# Fitting a helical minibinder to Cas2

The site on the CRISPR-associated protein Cas2 poses a problem of mixed chemistry. Two tyrosines and an isoleucine lie among serines, amides and charged side chains, so a binder must cover nonpolar surface while compensating the polar groups it shields from water.

The target sequence is: MRNYLISYDLYKAGQNYDGLISYIKSHQVWAAIHKSVWYIKSNKSAEQIRNELLIYLDKNDSVFVTDMNSAAWNNLTEGNGEYIRQNWMR

The starting design, a 92-residue minibinder, is: SEEEKEAKIEAALAKITEALARLLADKKRIKAEGDSEENKEKIRRIHSLIAELFKIENQLMDDEVTEEEVDALIEALKKLIRAVAAEIKANQ

The predicted pose of the binder on its target:
Amino acid sequence: MRNYLISYDLYKAGQNYDGLISYIKSHQVWAAIHKSVWYIKSNKSAEQIRNELLIYLDKNDSVFVTDMNSAAWNNLTEGNGEYIRQNWMR
Amino acid sequence: SEEEKEAKIEAALAKITEALARLLADKKRIKAEGDSEENKEKIRRIHSLIAELFKIENQLMDDEVTEEEVDALIEALKKLIRAVAAEIKANQ
Repeated sequence: MRNYLISYDLYKAGQNYDGLISYIKSHQVWAAIHKSVWYIKSNKSAEQIRNELLIYLDKNDSVFVTDMNSAAWNNLTEGNGEYIRQNWMR
Repeated sequence: SEEEKEAKIEAALAKITEALARLLADKKRIKAEGDSEENKEKIRRIHSLIAELFKIENQLMDDEVTEEEVDALIEALKKLIRAVAAEIKANQ
């Protein structure tokens, strides 16, 4: 599985926000990085993940999806940093 | 056999694609009716079912999935497809 970062910018706090979060949490490995930035692992391509995220987004919303070969952080909340560390090489 | 496992996975993925298409069509129809609180709740339930379909899909696509796990996921998928059909019928 590849390590992905998902970043979005929602034009307004939308009726689809709960669905977007449920979609992210549908992955076997996920963690929060920042308010609108998430970590997942997936065997899907970045294009496939972007297309699936678009289900939950409105026409004015933006999203960016990238795989990551290396990542570093400081003070991620709720044990998310340790969780990413434990799953990175999986 | 590995060939049998892969055939089951491919068939299950096709069923997921079909169920997703049905849910997205129902969402489009509901959005065209307007943004009533009732319609917003229908869309929330549709989004939940879509997320459940993706959860099964992501597990089926795991490189290390076993045939026993595939069989369990197919049974979960059958139940989920019945829930999809029931939601769409209830929304009409």

All structures and binding effects here are computed, and however reasonable they look, none has been measured. Each mutant is compared with the parent, the best design so far, and every replacement is in the binder.

## The contact face of helix 2 and the following loop

Q: Binder Ala51 rests against target Ser22. What does Ala51→Trp do?

A: It is expected to hurt badly. The binder no longer has a reliable modelled position on the target, probably because the indole ring needs far more room than the methyl group it replaces.

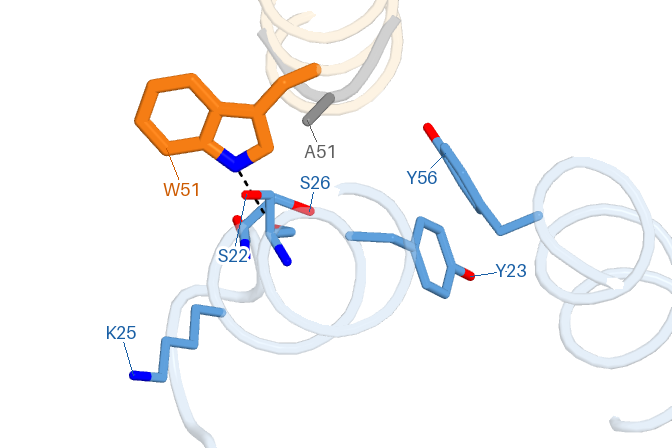
Ala51→Trp, with the old side chain in gray, the new one in orange and target residues, including Ser22, Tyr23 and Tyr56, in blue. The close-ups each come from a single predicted structure, whose polar contacts are dashed; the text follows the consensus of the predictions, so the two can differ.

Q: Binder Gln59 lies against target Gln28. How does Gln59→Ala fare?

A: This replacement is expected to help, and the mutant becomes the parent. Alanine only grazes Gln28, but binder Asn58 gains hydrogen bonds to the backbone and side chain of target Ser26, plus contact with target His27. The shorter side chain may let its neighbour settle closer.

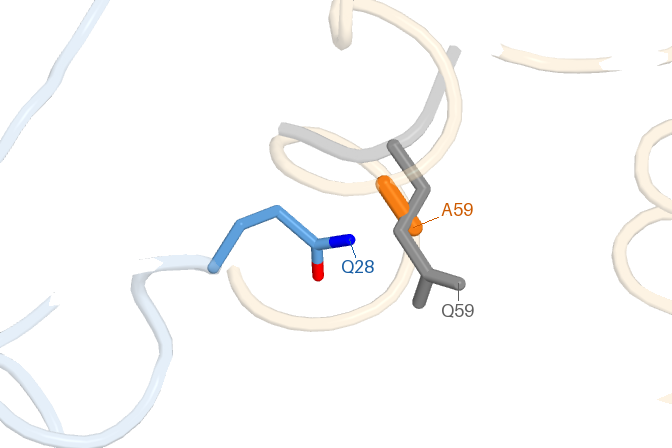
Gln59→Ala beside target Gln28.

Q: Binder His47 hydrogen-bonds to target Asn16 and touches both it and target Tyr56. What follows from His47→Val?

A: The change is expected to hurt a great deal. Valine keeps only the Tyr56 contact, and binder Lys27 loses its hydrogen bond to the backbone of target Ile55. A short, branched side chain seems a poor substitute for the flat, polar ring.

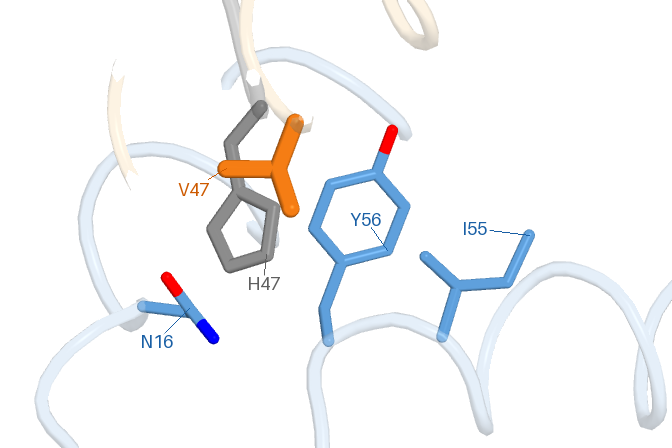
His47→Val with target Asn16, Ile55 and Tyr56.

Q: Binder Asp63, in the loop, hydrogen-bonds to target Asn43 and the backbone of target Met1, while binder Ala86 in helix 3 has no lasting target contact. What about Asp63→Glu/Ala86→Glu?

A: Together they are expected to hurt. Glu63 merely brushes Asn43, and Glu86 stays out of the interface. Binder Met61 stops packing against Asn43, and binder Asp62 loses a salt bridge to target Arg90. The extra methylene at 63 probably misplaces the carboxylate, though neither replacement is tested alone.

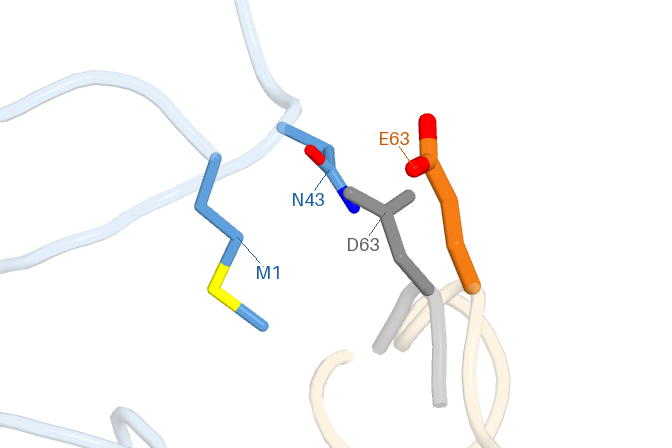
Asp63→Glu with target Met1 and Asn43.

Q: Binder Ala59 is only just in reach of target Gln28. What is the effect of Ala59→Ser?

A: Serine is expected to hurt, even though it forms a hydrogen bond to Gln28. Both polar residues seen here do worse than alanine, suggesting that contact with Gln28 does not repay the cost of shedding water.

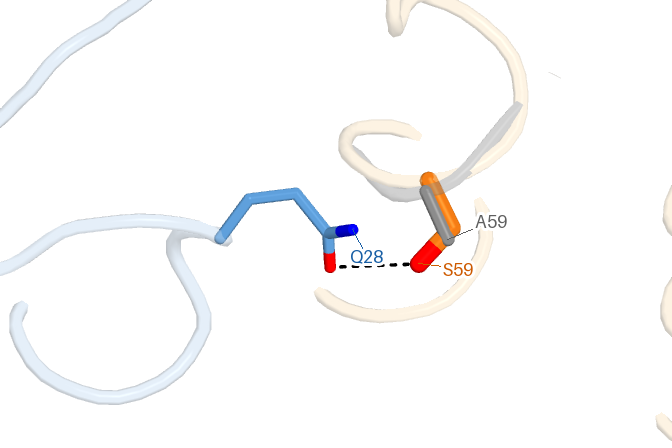
Ala59→Ser beside target Gln28.

## Around target Tyr23, Ile55 and Tyr56

Q: Binder Phe54 sits against target Tyr23, Glu52 and Ile55. What happens with Phe54→Leu?

A: It is expected to hurt severely, and no dependable arrangement of the complex emerges. Leucine is also hydrophobic, but it probably lacks the breadth of a ring that spans three target residues.

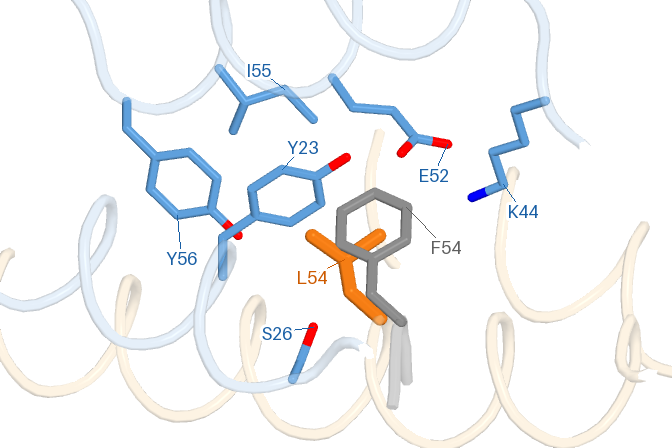
Phe54→Leu among target residues including Tyr23, Glu52 and Ile55.

Q: In helix 2, binder Lys40 touches target Gln15, and Phe54 covers the same three target residues. How does Lys40→Arg/Phe54→Tyr compare with the parent?

A: The pair is expected to help, and both replacements are carried forward. Each keeps its predecessor's contacts. The backbone of binder His47 gains a hydrogen bond to target Tyr56, while binder Met61 loses its packing against target Asn43. Tyrosine's hydroxyl may suit the polar surroundings of the ring, but the gain cannot be assigned to either replacement.

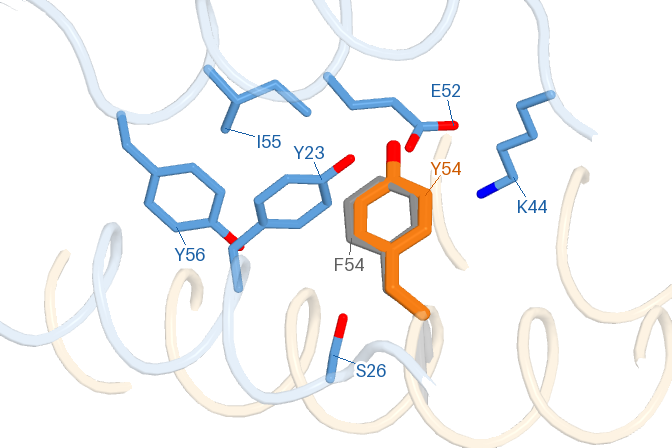
Phe54→Tyr among target residues including Tyr23, Glu52 and Ile55.

Q: Binder Leu24 reaches from helix 1 to target Ile55. What does Leu24→Phe bring?

A: This mutant is expected to hurt binding considerably. Phenylalanine still meets Ile55, but the hydrogen bond between the binder's His47 backbone and target Tyr56 disappears. The bulkier ring may nudge the helices out of position.

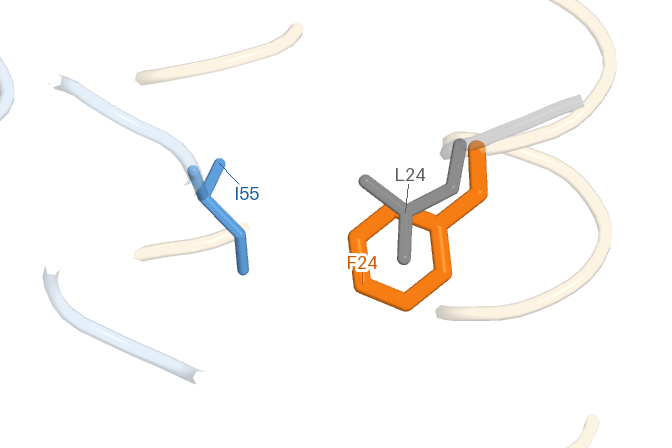
Leu24→Phe beside target Ile55.

Q: Binder Ala51 still lies against target Ser22. What comes of Ala51→Thr?

A: Threonine is expected to help, and it joins the parent. It keeps the Ser22 contact and adds a hydrogen bond to target Tyr56. Binder His47 gives up its own backbone bond to Tyr56 and its contact with target Asn16. A small side chain with a hydroxyl apparently makes a better partner for that tyrosine.

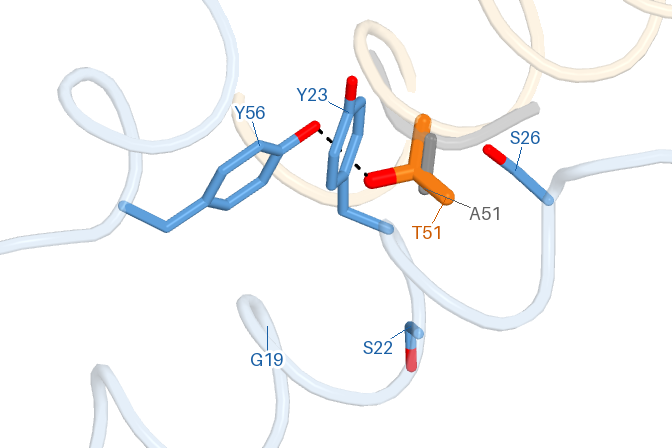
Ala51→Thr with target residues including Gly19, Ser22 and Tyr56.

Q: Binder Tyr54 contacts target Tyr23, Glu52 and Ile55, and binder Asp63 hydrogen-bonds to target Met1 and Asn43. Where does Tyr54→Trp/Asp63→His lead?

A: The combination is expected to hurt greatly, leaving the binder's placement uncertain. Tryptophan may be too large, and histidine may fail to reproduce the carboxylate's hydrogen bonds. Either or both could be responsible.

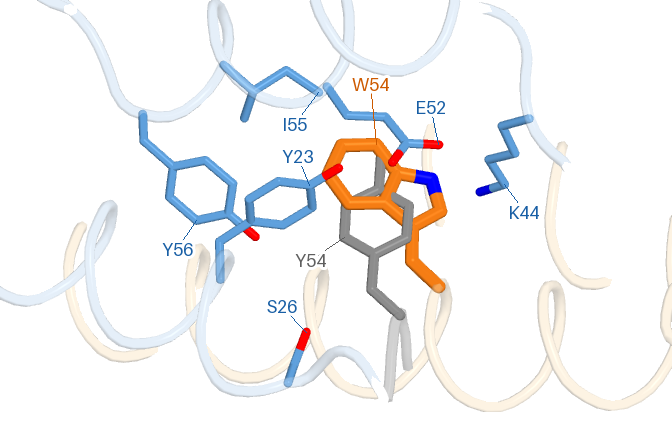
Tyr54→Trp among target residues including Tyr23, Glu52 and Ile55.

Q: Binder His47 now leans only on target Tyr56. How does His47→Asn turn out?

A: It is expected to hurt sharply. Asparagine still touches Tyr56, so the contacts do not explain the result. Since both a polar and a nonpolar substitute fare poorly, the size and shape of the ring may be what counts.

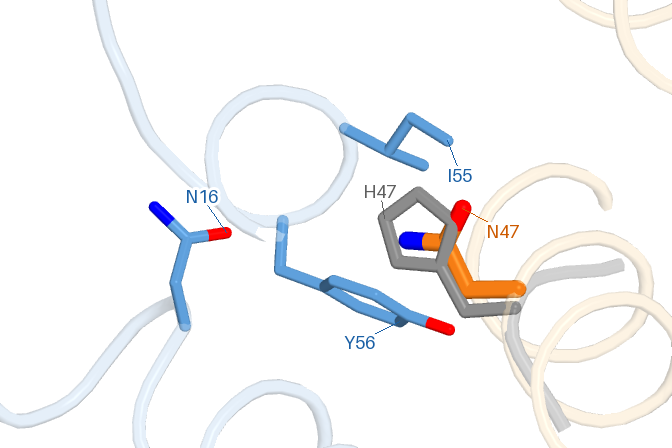
His47→Asn with target Asn16, Ile55 and Tyr56.

Q: Binder Thr51 touches target Ser22 and hydrogen-bonds to target Tyr56. What does Thr51→Val change?

A: Valine is expected to hurt a lot. It contacts target Ser22, Tyr23 and Tyr56, and binder Ile50 now meets target Ile55, but the hydrogen bond is gone. Valine and threonine have similar shapes, so a branched side chain here probably pays off only when it offers a hydroxyl.

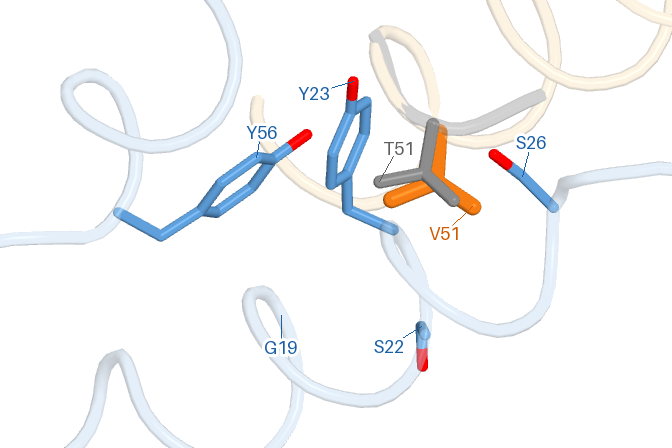
Thr51→Val with target residues including Ser22, Tyr23 and Tyr56.

## The loop near target Arg90

Q: Binder Glu64 makes only glancing contact with target Arg90. What is the result of Glu64→Pro?

A: Proline is expected to hurt substantially. It has no persistent target contact, and binder Asn58 loses its hydrogen bonds to target Ser26 and its contact with target His27. Proline restricts the backbone, and a reshaped loop could displace the end of helix 2.

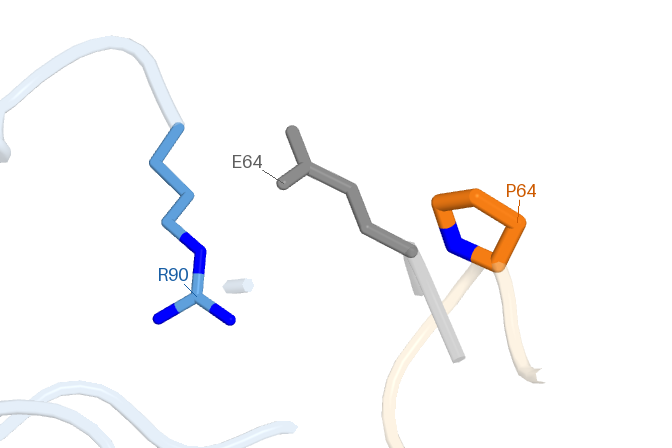
Glu64→Pro near target Arg90.

## Beside target Ile55

Q: Binder Ile50, in helix 2, lightly brushes target Ile55 and Tyr56. How does Ile50→Gln do?

A: The replacement is expected to hurt badly, with no trustworthy placement on the target. Such light contacts hardly explain this. Isoleucine may support the binder's own helix packing, a job for which a polar amide is poorly suited.

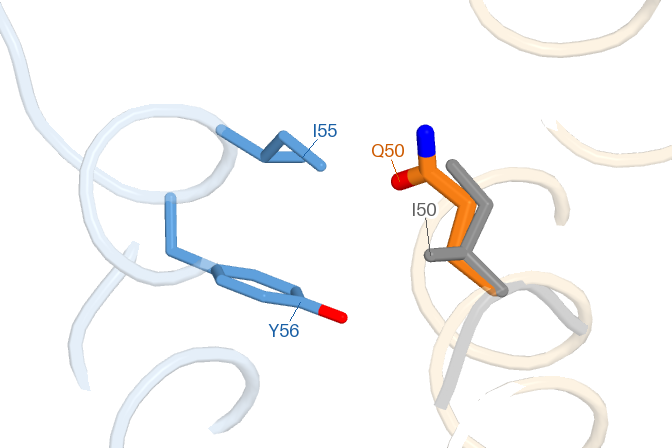
Ile50→Gln with target Ile55 and Tyr56.

Q: Binder Leu24 rests on target Ile55. What happens with Leu24→Lys?

A: Lysine is expected to hurt heavily. It still reaches Ile55, which binder Ile50 now also presses against, but binder Asn58 loses its hold on target Ser26 and His27. A charge beside nonpolar surface may shift the binder. Taken with phenylalanine, this suggests that both leucine's size and its nonpolar character matter.

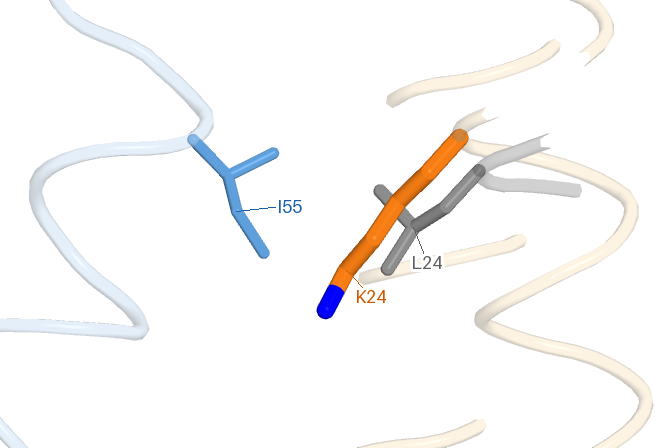
Leu24→Lys beside target Ile55.

## Around target Asn43 and Lys44

Q: Binder Glu57 packs and forms a salt bridge with target Lys44, close to the like charge of target Glu52. Binder Met61, at the end of helix 2, lies against target Asn43 and Lys44, with its backbone hydrogen-bonded to Asn43. What does Glu57→Ser/Met61→Glu do?

A: These replacements are expected to hurt. Ser57 makes no lasting contact, and Glu61 keeps only the backbone bond. Hydrogen bonds from binder Asn58 to target Lys44 and from binder Asp63 to target Met1 also vanish. The losses probably outweigh any relief of repulsion from Glu52, though each replacement's share is unknown.

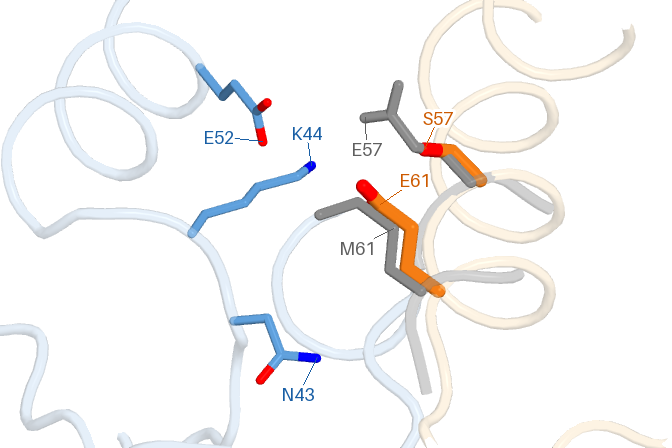
Glu57→Ser/Met61→Glu with target Asn43, Lys44 and Glu52.

## The whole interface

The best design carries Lys40→Arg/Ala51→Thr/Phe54→Tyr/Gln59→Ala. Together these are expected to help greatly relative to the start, and the interface is predicted with confidence.

Its sequence is: SEEEKEAKIEAALAKITEALARLLADKKRIKAEGDSEENREKIRRIHSLITELYKIENALMDDEVTEEEVDALIEALKKLIRAVAAEIKANQ

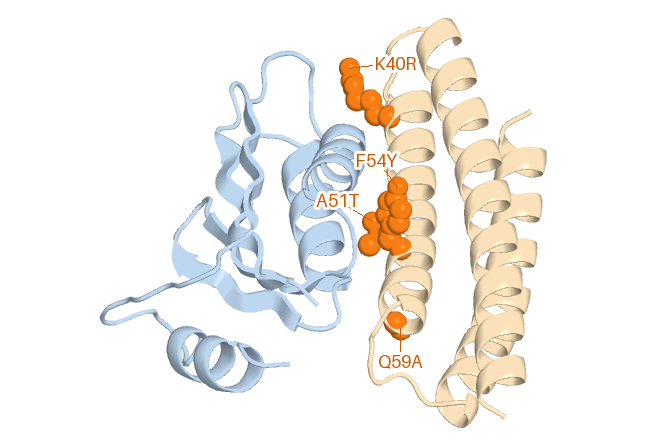
The final complex, with the target in pale blue, the binder in pale orange and the side chains that differ from the start as orange spheres.

The predictions favor a binder that lays helix 2 across the site, with a six-membered aromatic ring at position 54 against target Tyr23, Glu52 and Ile55. Target Tyr56 is best served by binder His47 and the small, hydroxyl-bearing Thr51. Near target Ile55, the favored design keeps aliphatic Leu24 and Ile50, while its Lys27 hydrogen-bonds to the target backbone.

At the polar end, the predictions favor alanine at binder position 59, beside an Asn58 that bonds to target Ser26 and Lys44. They also favor keeping binder Glu57 and Met61 against Lys44, and the short carboxylate of Asp63 against target Met1 and Asn43, although those positions are changed only in pairs.

In the binder, they argue against a bulky or branched nonpolar residue at 51, loss of the ring at 47 or 54, a ring or positive charge at 24, an amide at 50, and proline at 64. An added contact is not enough by itself, as Ser59 and Val51 show: the favored side chains match both the space and the polarity of their surroundings.